# Reading the interface of a minibinder against a hemerythrin domain protein

The starting design is a 73-residue minibinder whose three helices, along with the loop after the first, rest against a helical surface of a hemerythrin domain-containing protein from Micromonosporaceae.

Target sequence: MIQDIVDFSSMQHDRIRRLCDEVDTAGRSGKQRLFNQLAELVSRHEFSDRKVIYPSVVDHTTGGAADAVACMVEAGNILRELSGLQRVAADDVTFDARFANLHRVLLNHMAHEERAEFPLLRLYVPAQRLHAMANEAHDVQTMRRRGSGRSGTSPAASRGAR

Starting binder: PKISEEEIEEIMEEALEIVAELVKMKKRSVFNEDELKEKVKKLRKLADRAGGNPDVRRLIYRLVFRYIEKVNE

Backbone model:
């Protein structure tokens, strides 16, 4: 069975929820790394939402378009707070409170998409297009990962490559 | 769908004002959820003024959406 955009996005929402819980419960030595992983995932996920999901909701549903605009504003706020928290050490006295607020806002944002956008996509968008959107979202996120430093599959010493 | 060119221009001008407000919300350090709801409600009312013409309504939302996308990144 071929994965569609709703399956793809829901899987990423579950990863984001799990990472948020891991950051909340992390000890001092792991919290910074886990938060950095969360920030990277959220940034890529929200970028593909803007490029693939929100335009389709606007183009194919009149009932969903206002929710897509609201979700885009929510995403902008999330990304700004995320960026602000990346400048704060994870053991800073303000980090836990700010992260708790970010966590709450992020959960609400994902729930908003799941209730207001995903059902409309499946109702109005042909299945073949939904599958193509999943590939588009994956490709967009892969291209987004340029120059953020090396990771898993790249050699650890590849940061000198250019 | 009997919307004059003048009415369309008025609707588009109001939509751009709403977009400007939404962009300002993104720049603030404190996110106000009630203000977002208010702006979205205004956008929905503008779309309703399009008189149920789905093409005009879709154009309004698409234009607003693209403007926010371009200004924000």
């Amino acid at each position: 069975m071929i994965q569609d955009i709703v399956d793809f996005s829901s899987m990423q929402h579950d990863r984001i929820r799990r990472l948020c819980d891991e950051v909340d419960t992390a000890g001092r030595s792991g919290k910074q790394r886990l938060f950095n992983q969360l920030a990277e995932l959220v940034s890529r996920h929200e970028f593909s939402d803007r490029k693939v999901i929100y335009p389709s909701v606007v183009d194919h549903t009149t009932g969903g378009a206002a929710d897509a605009v609201a979700c885009m504003v929510e995403a902008g706020n999330i990304l700004r707070e995320l960026s602000g928290l990346q400048r704060v050490a994870a053991d800073d006295v303000t980090f836990d409170a700010r992260f708790a607020n970010l966590h709450r806002v992020l959960l609400n944002h994902m729930a908003h998409e799941e209730r207001a956008e995903f059902p409309l996509l499946r109702l109005y968008v042909p299945a073949q297009r939904l599958h193509a959107m999943a590939n588009e979202a994956h490709d967009v996120q892969t291209m987004r990962r340029r120059g953020s430093g090396r990771s898993g599959t790249s050699p650890a010493a590849s940061r000198g490559a250019r | 769908p009997k919307i004059s060119e003048e009415e369309i221009e008025e609707i588009m001008e109001e939509a751009l004002e709403i977009v400007a407000e939404l962009v300002k919300m993104k720049k603030r350090s404190v996110f106000n959820e009630d203000e977002l709801k208010e702006k979205v409600k205004k956008l929905r009312k503008l779309a309703d003024r399009a008189g149920g013409n789905p093409d005009v309504r879709r154009l309004i939302y698409r234009l607003v959406f693209r403007y926010i996308e371009k200004v924000n990144e």

The binder's Leu22, Leu36, Val40, Leu43, Tyr61 and Phe65 cover a largely nonpolar target patch that includes Ala66, Val69, Ala70, Met72 and Val73. At the edges, binder Glu33 pairs with target Arg104, and binder Arg62 with target Asp59.

Every structure and every effect on binding here comes from computation, not experiment. Each trial makes substitutions in the best binder so far, called the parent.

## Trial 1: L36I+L43V

L36I+L43V is expected to lower affinity sharply. In the parent, Leu36 lies against target Ala70, Val73 and Glu74, and Leu43 against target Val69. Both replacements branch at the beta carbon and may fit poorly, but the variant cannot be placed reliably enough to tell.

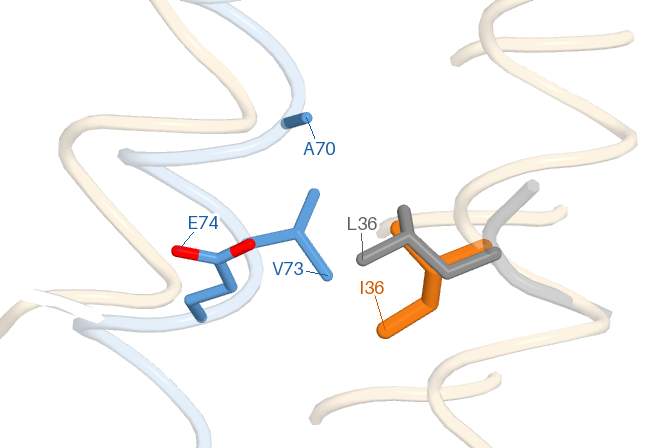
L36I, laid onto the parent's pose near target Ala70, Val73 and Glu74, with the old side chain gray, the new one orange and target residues blue. Only one of the repeated predictions is pictured each time, with dashes for its possible hydrogen bonds; the discussion ignores those that don't recur across predictions.

## Trial 2: K26Q+E73D

K26Q+E73D appears, in the model, to improve binding greatly. Lys26 touches target Gly76 and makes a backbone hydrogen bond to Arg80. Gln26 covers both Val73 and Gly76 and bonds to Asn77 instead. Binder Arg28 also switches from target Arg80 to Asn77, and binder Ser29 gains a backbone bond to target Asn101. Position 73 only grazes target Arg50 either way, so a reseated loop is the likelier explanation, though neither substitution is tested alone. This variant becomes the parent.

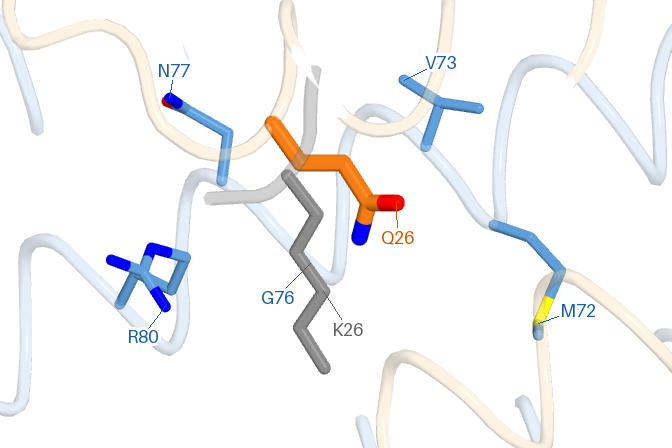
K26Q beside target Met72, Val73, Gly76, Asn77 and Arg80.

## Trial 3: E33R+R44A

With E33R+R44A in place, the binder is predicted to fall far behind the parent. Glu33 forms a salt bridge with target Arg104 and a hydrogen bond with Asn108. Arg33 pairs with target Glu74 instead, but brings positive charge near Arg115, and binder Phe31 loses its backbone bond to Arg104. Position 44 has little contact before or after, which points toward the charge reversal.

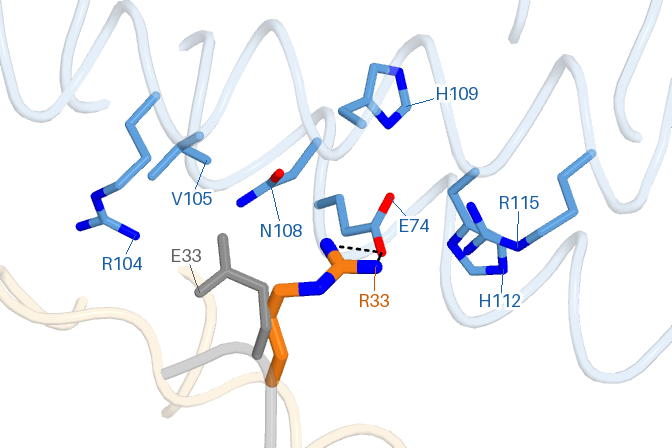
E33R among target Glu74, Arg104, Val105, Asn108 and Arg115.

## Trial 4: F31L+Y61Q

One would expect the F31L+Y61Q variant to bind much more weakly than the parent. Phe31 spreads over target Val73, Glu74, Asn77 and Val105, while Tyr61 covers target Ala65 and Ala66. The variant adopts a different pose in which neither replacement holds a contact. Removing two rings at once may leave too little to position the binder.

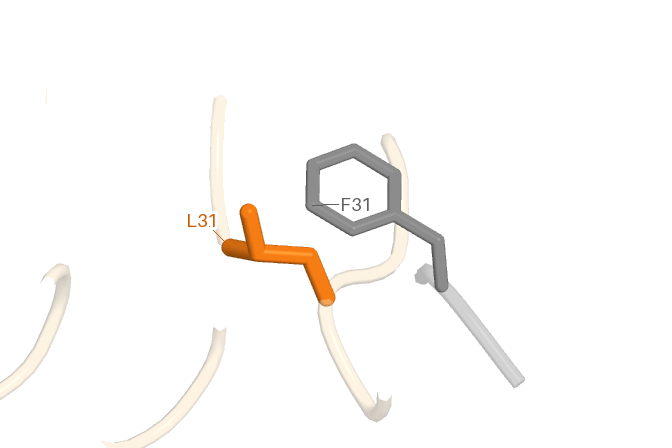
F31L, with the old binder laid onto the new pose and no target residue close enough to draw.

## Trial 5: R58M+D73N

R58M+D73N is expected to leave affinity about intact. Arg58 only brushes target Val58 and Asp59, and Met58 brushes Val58. Asn73, like Asp73, sits at the fringe of target Arg50. Neither charge seems essential, and the parent is kept.

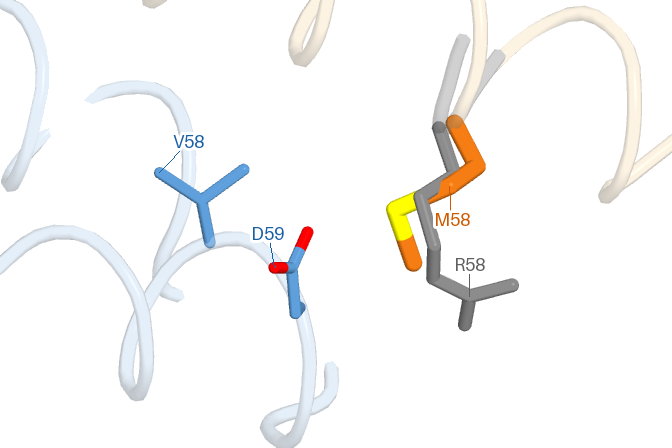
R58M near target Val58 and Asp59.

## Trial 6: Q26G+E33H

Q26G+E33H appears to impair predicted binding severely. Gly26 keeps the backbone bond to target Asn77 but has no side chain to cover Val73 and Gly76. His33 touches target Val105 and Asn108 without replacing the salt bridge, and binder Phe31 again loses its bond to Arg104. Either substitution could be responsible.

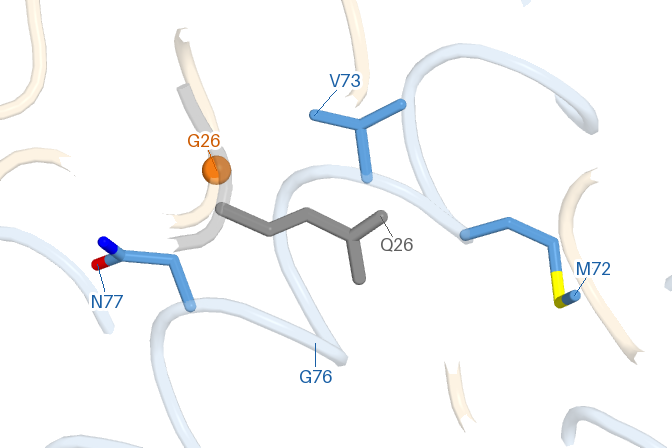
Q26G beside target Met72, Val73, Gly76 and Asn77.

## Trial 7: R58I+D73F

With R58I+D73F in place, the binder underperforms the parent by a wide predicted margin. Ile58 makes no lasting contact, and Phe73 only skims target Arg50. Farther away, binder Gln26 and Arg28 lose their backbone bonds to target Asn77. The marginal contacts at the substituted positions do not explain so large an effect.

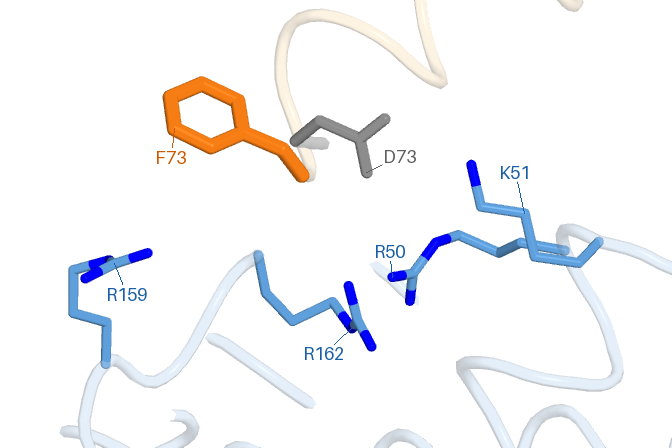
D73F near target Arg50, Lys51, Arg159 and Arg162.

## Trial 8: Q26T+R62G

One would expect Q26T+R62G to weaken binding greatly. The shorter Thr26 keeps target Val73 but leaves Gly76, and the binder's loop loses backbone bonds to target Asn77, Asn101 and Arg104. Gly62 gives up the salt bridge with target Asp59 and may also loosen its own helix.

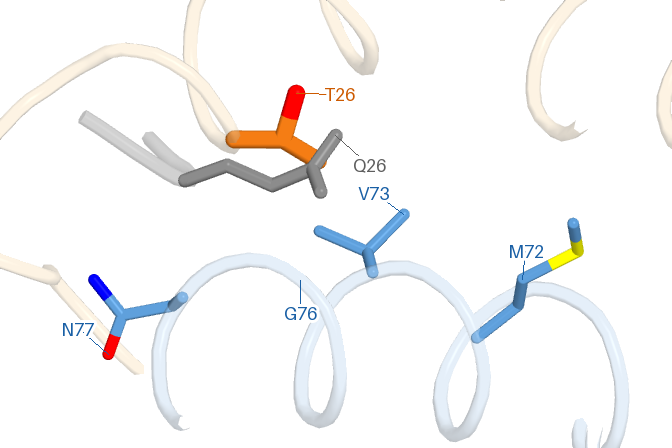
Q26T beside target Met72, Val73, Gly76 and Asn77.

## Trial 9: F31L+R62Y

F31L+R62Y is expected to lower affinity. Leu31 retains target Glu74 and Asn77 but loses Val73, Val105 and the backbone bond to Arg104. Tyr62 rests on target Val58 and hydrogen-bonds to Asp59, while binder Arg58 takes over the salt bridge. That compensation suggests the cost lies in the loop, although the pair cannot be separated.

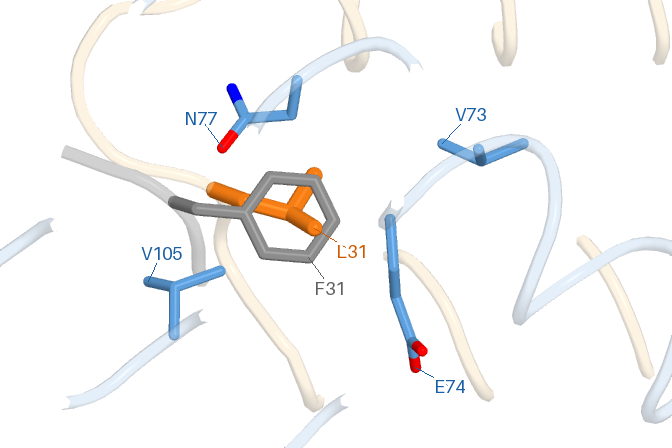
F31L among target Val73, Glu74, Asn77 and Val105.

## Trial 10: L36V+L43M

L36V+L43M appears to impair binding in the model. Val36 still meets target Ala70 and Val73 but falls short of Glu74. Met43 keeps the contact with target Val69, while binder Ile68 loses Val73. Both replacements are hydrophobic, so reach and shape probably matter here too.

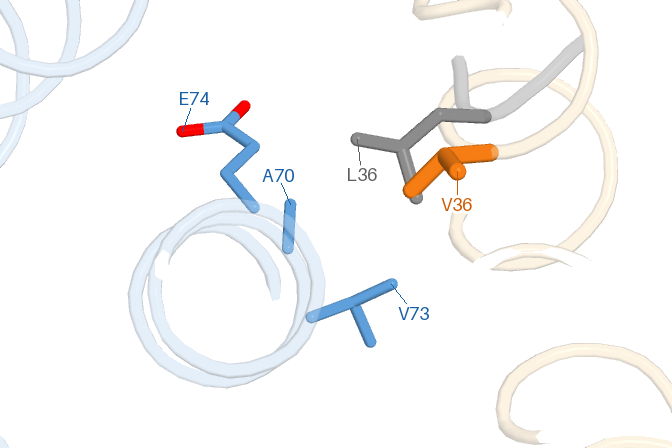
L36V against target Ala70, Val73 and Glu74.

## Trial 11: Y61F+N72H

With Y61F+N72H in place, the binder is predicted to trail the parent badly. Phe61 adds target Val58 and Val69 to the two alanines that Tyr61 covers. His72, however, trades Asn72's hydrogen bond to the target Met72 backbone for contact with Gly76, and binder Gln26 and Arg28 lose their bonds to target Asn77. The lost hydrogen bonds plausibly outweigh the added packing.

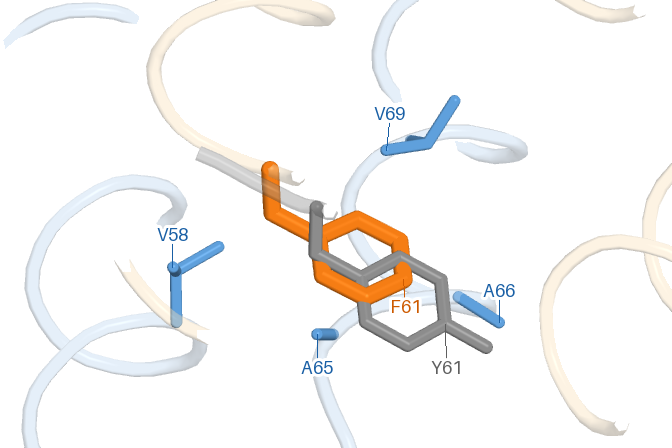
Y61F against target Val58, Ala65, Ala66 and Val69.

## Trial 12: L36R+D73K

One would expect the L36R+D73K variant to bind far more weakly. Arg36 forms a salt bridge with target Glu74 but abandons Ala70 and Val73, and Lys73 drifts out of contact with target Arg50. The pose shifts and the loop loses backbone bonds. A new ion pair seems a poor exchange for nonpolar packing.

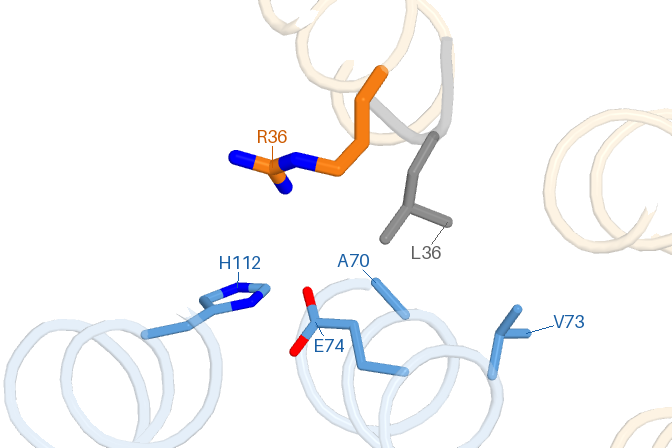
L36R near target Ala70, Val73, Glu74 and His112.

## Trial 13: E33K+E69D

E33K+E69D is expected to reduce affinity. Asp69 keeps Glu69's salt bridge with target Lys51 and adds one with Arg50. Lys33, however, cannot pair with target Arg104 and scarcely reaches Asn108, and the binder's loop loses its bonds to target Asn101 and Arg104. This resembles the earlier charge reversal at position 33 and may mask a benefit from Asp69.

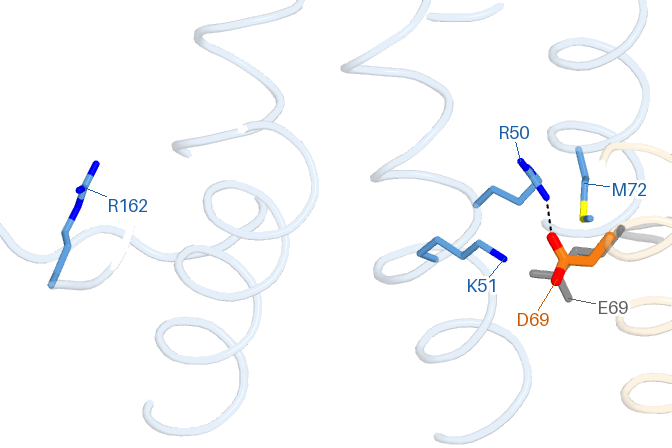
E69D near target Arg50, Lys51, Met72 and Arg162.

## Trial 14: V40I+F65L

V40I+F65L appears to improve predicted binding. Ile40, one carbon larger than valine, keeps target Ala66 and Ala70 and adds Val69. Leu65 retains Phe65's contacts with target Tyr54, Pro55 and Met72 but exchanges Val58 for Val69. Binder Gln26 also gains a hydrogen bond to the target Met72 backbone. Closer packing around target Val69 may explain the pair's advantage, and this variant becomes the parent.

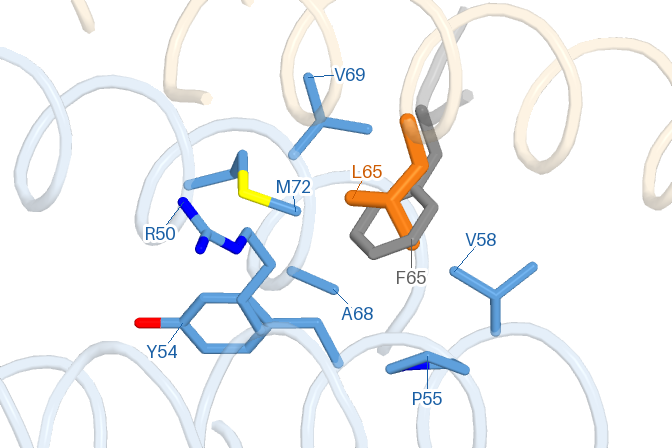
F65L among target Tyr54, Pro55, Val58, Val69 and Met72.

## Trial 15: F31L+E33F

With F31L+E33F in place, the binder roughly matches the parent in predicted affinity. Leu31 loses target Val73 but this time keeps Val105 and the backbone bond to Arg104. Phe33 gives up the salt bridge and lies across target Glu74, Val105 and Asn108. Its ring may compensate, so neither Phe31 nor Glu33 is indispensable. The parent is kept.

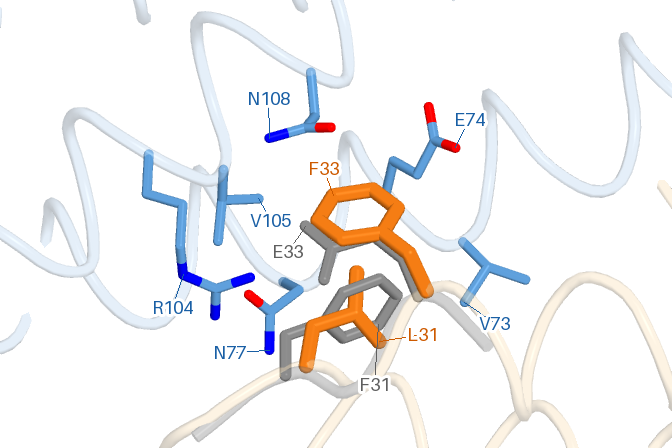
F31L and E33F beside target Val73, Glu74, Asn77, Arg104, Val105 and Asn108.

## Trial 16: I68V+E69Y

One would expect I68V+E69Y to loosen binding considerably. Val68 keeps target Met72 but no longer reaches Val73. Tyr69 replaces the salt bridge to target Lys51 with a hydrogen bond, and binder Gln26 loses both its hydrogen bonds. Lost reach and lost charge may each contribute.

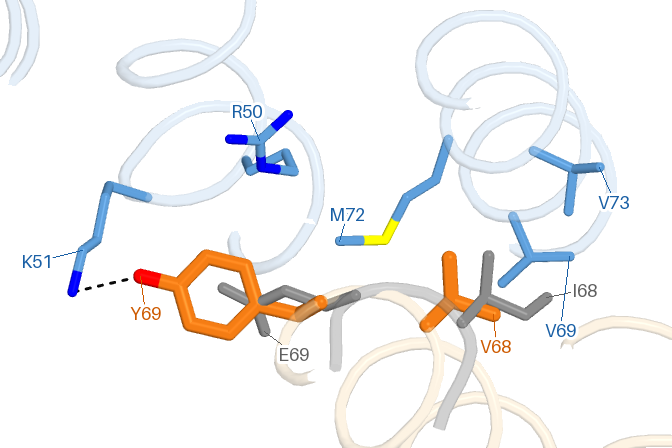
E69Y and I68V near target Arg50, Lys51, Val69, Met72 and Val73.

## Trial 17: E33Q+E69V

E33Q+E69V is expected to lower affinity steeply. Gln33 resembles glutamate in shape but cannot form the salt bridge with target Arg104, and binder Phe31 loses its backbone bond there. Val69 in the binder still touches target Arg50 and Met72 but cannot pair with Lys51. Two ion pairs disappear with little in return, which probably explains the loss.

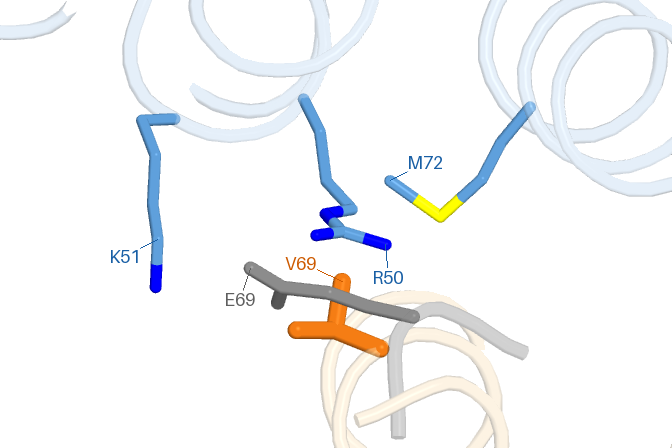
E69V near target Arg50, Lys51 and Met72.

## What this target wants from a binder

The best design comes from trial 14 and carries K26Q+V40I+F65L+E73D. It has a confidently modelled interface and is predicted to bind far better than the start.

Final binder: PKISEEEIEEIMEEALEIVAELVKMQKRSVFNEDELKEKIKKLRKLADRAGGNPDVRRLIYRLVLRYIEKVND

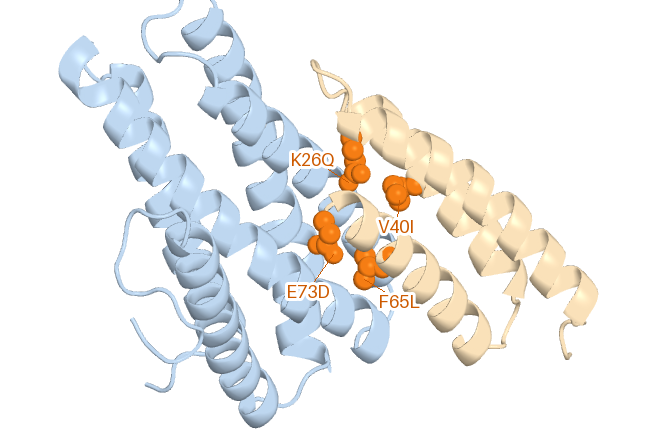
The final complex, with the target pale blue, the binder pale orange and side chains that differ from the start as orange spheres.

Since every trial pairs two substitutions, preferences at single positions remain inferences. The predictions favor a closely fitted hydrophobic center, with binder Leu36, Ile40, Leu43, Leu65 and Ile68 over target Val69, Ala70, Met72 and Val73, and the Tyr61 ring over target Ala65 and Ala66. Variants that shorten position 36 or 68, or put a charge at 36, fare worse.

They also favor a well-seated loop, with Gln26 just before it and backbone hydrogen bonds to target Asn77, Asn101 and Arg104. Phenylalanine at 31 with glutamate at 33 supports this arrangement, and leucine at 31 with phenylalanine at 33 does about as well.

At the rim, the predictions favor an acid at binder position 69 facing target Arg50 and Lys51, Arg62 facing target Asp59, and Asn72 bonding to the target Met72 backbone. Binder positions 58 and 73 tolerate methionine and asparagine, but not every replacement. The changes to avoid are positive charge at 33, a very short side chain at 26, and any that gains local contacts at the cost of the loop's hydrogen bonds.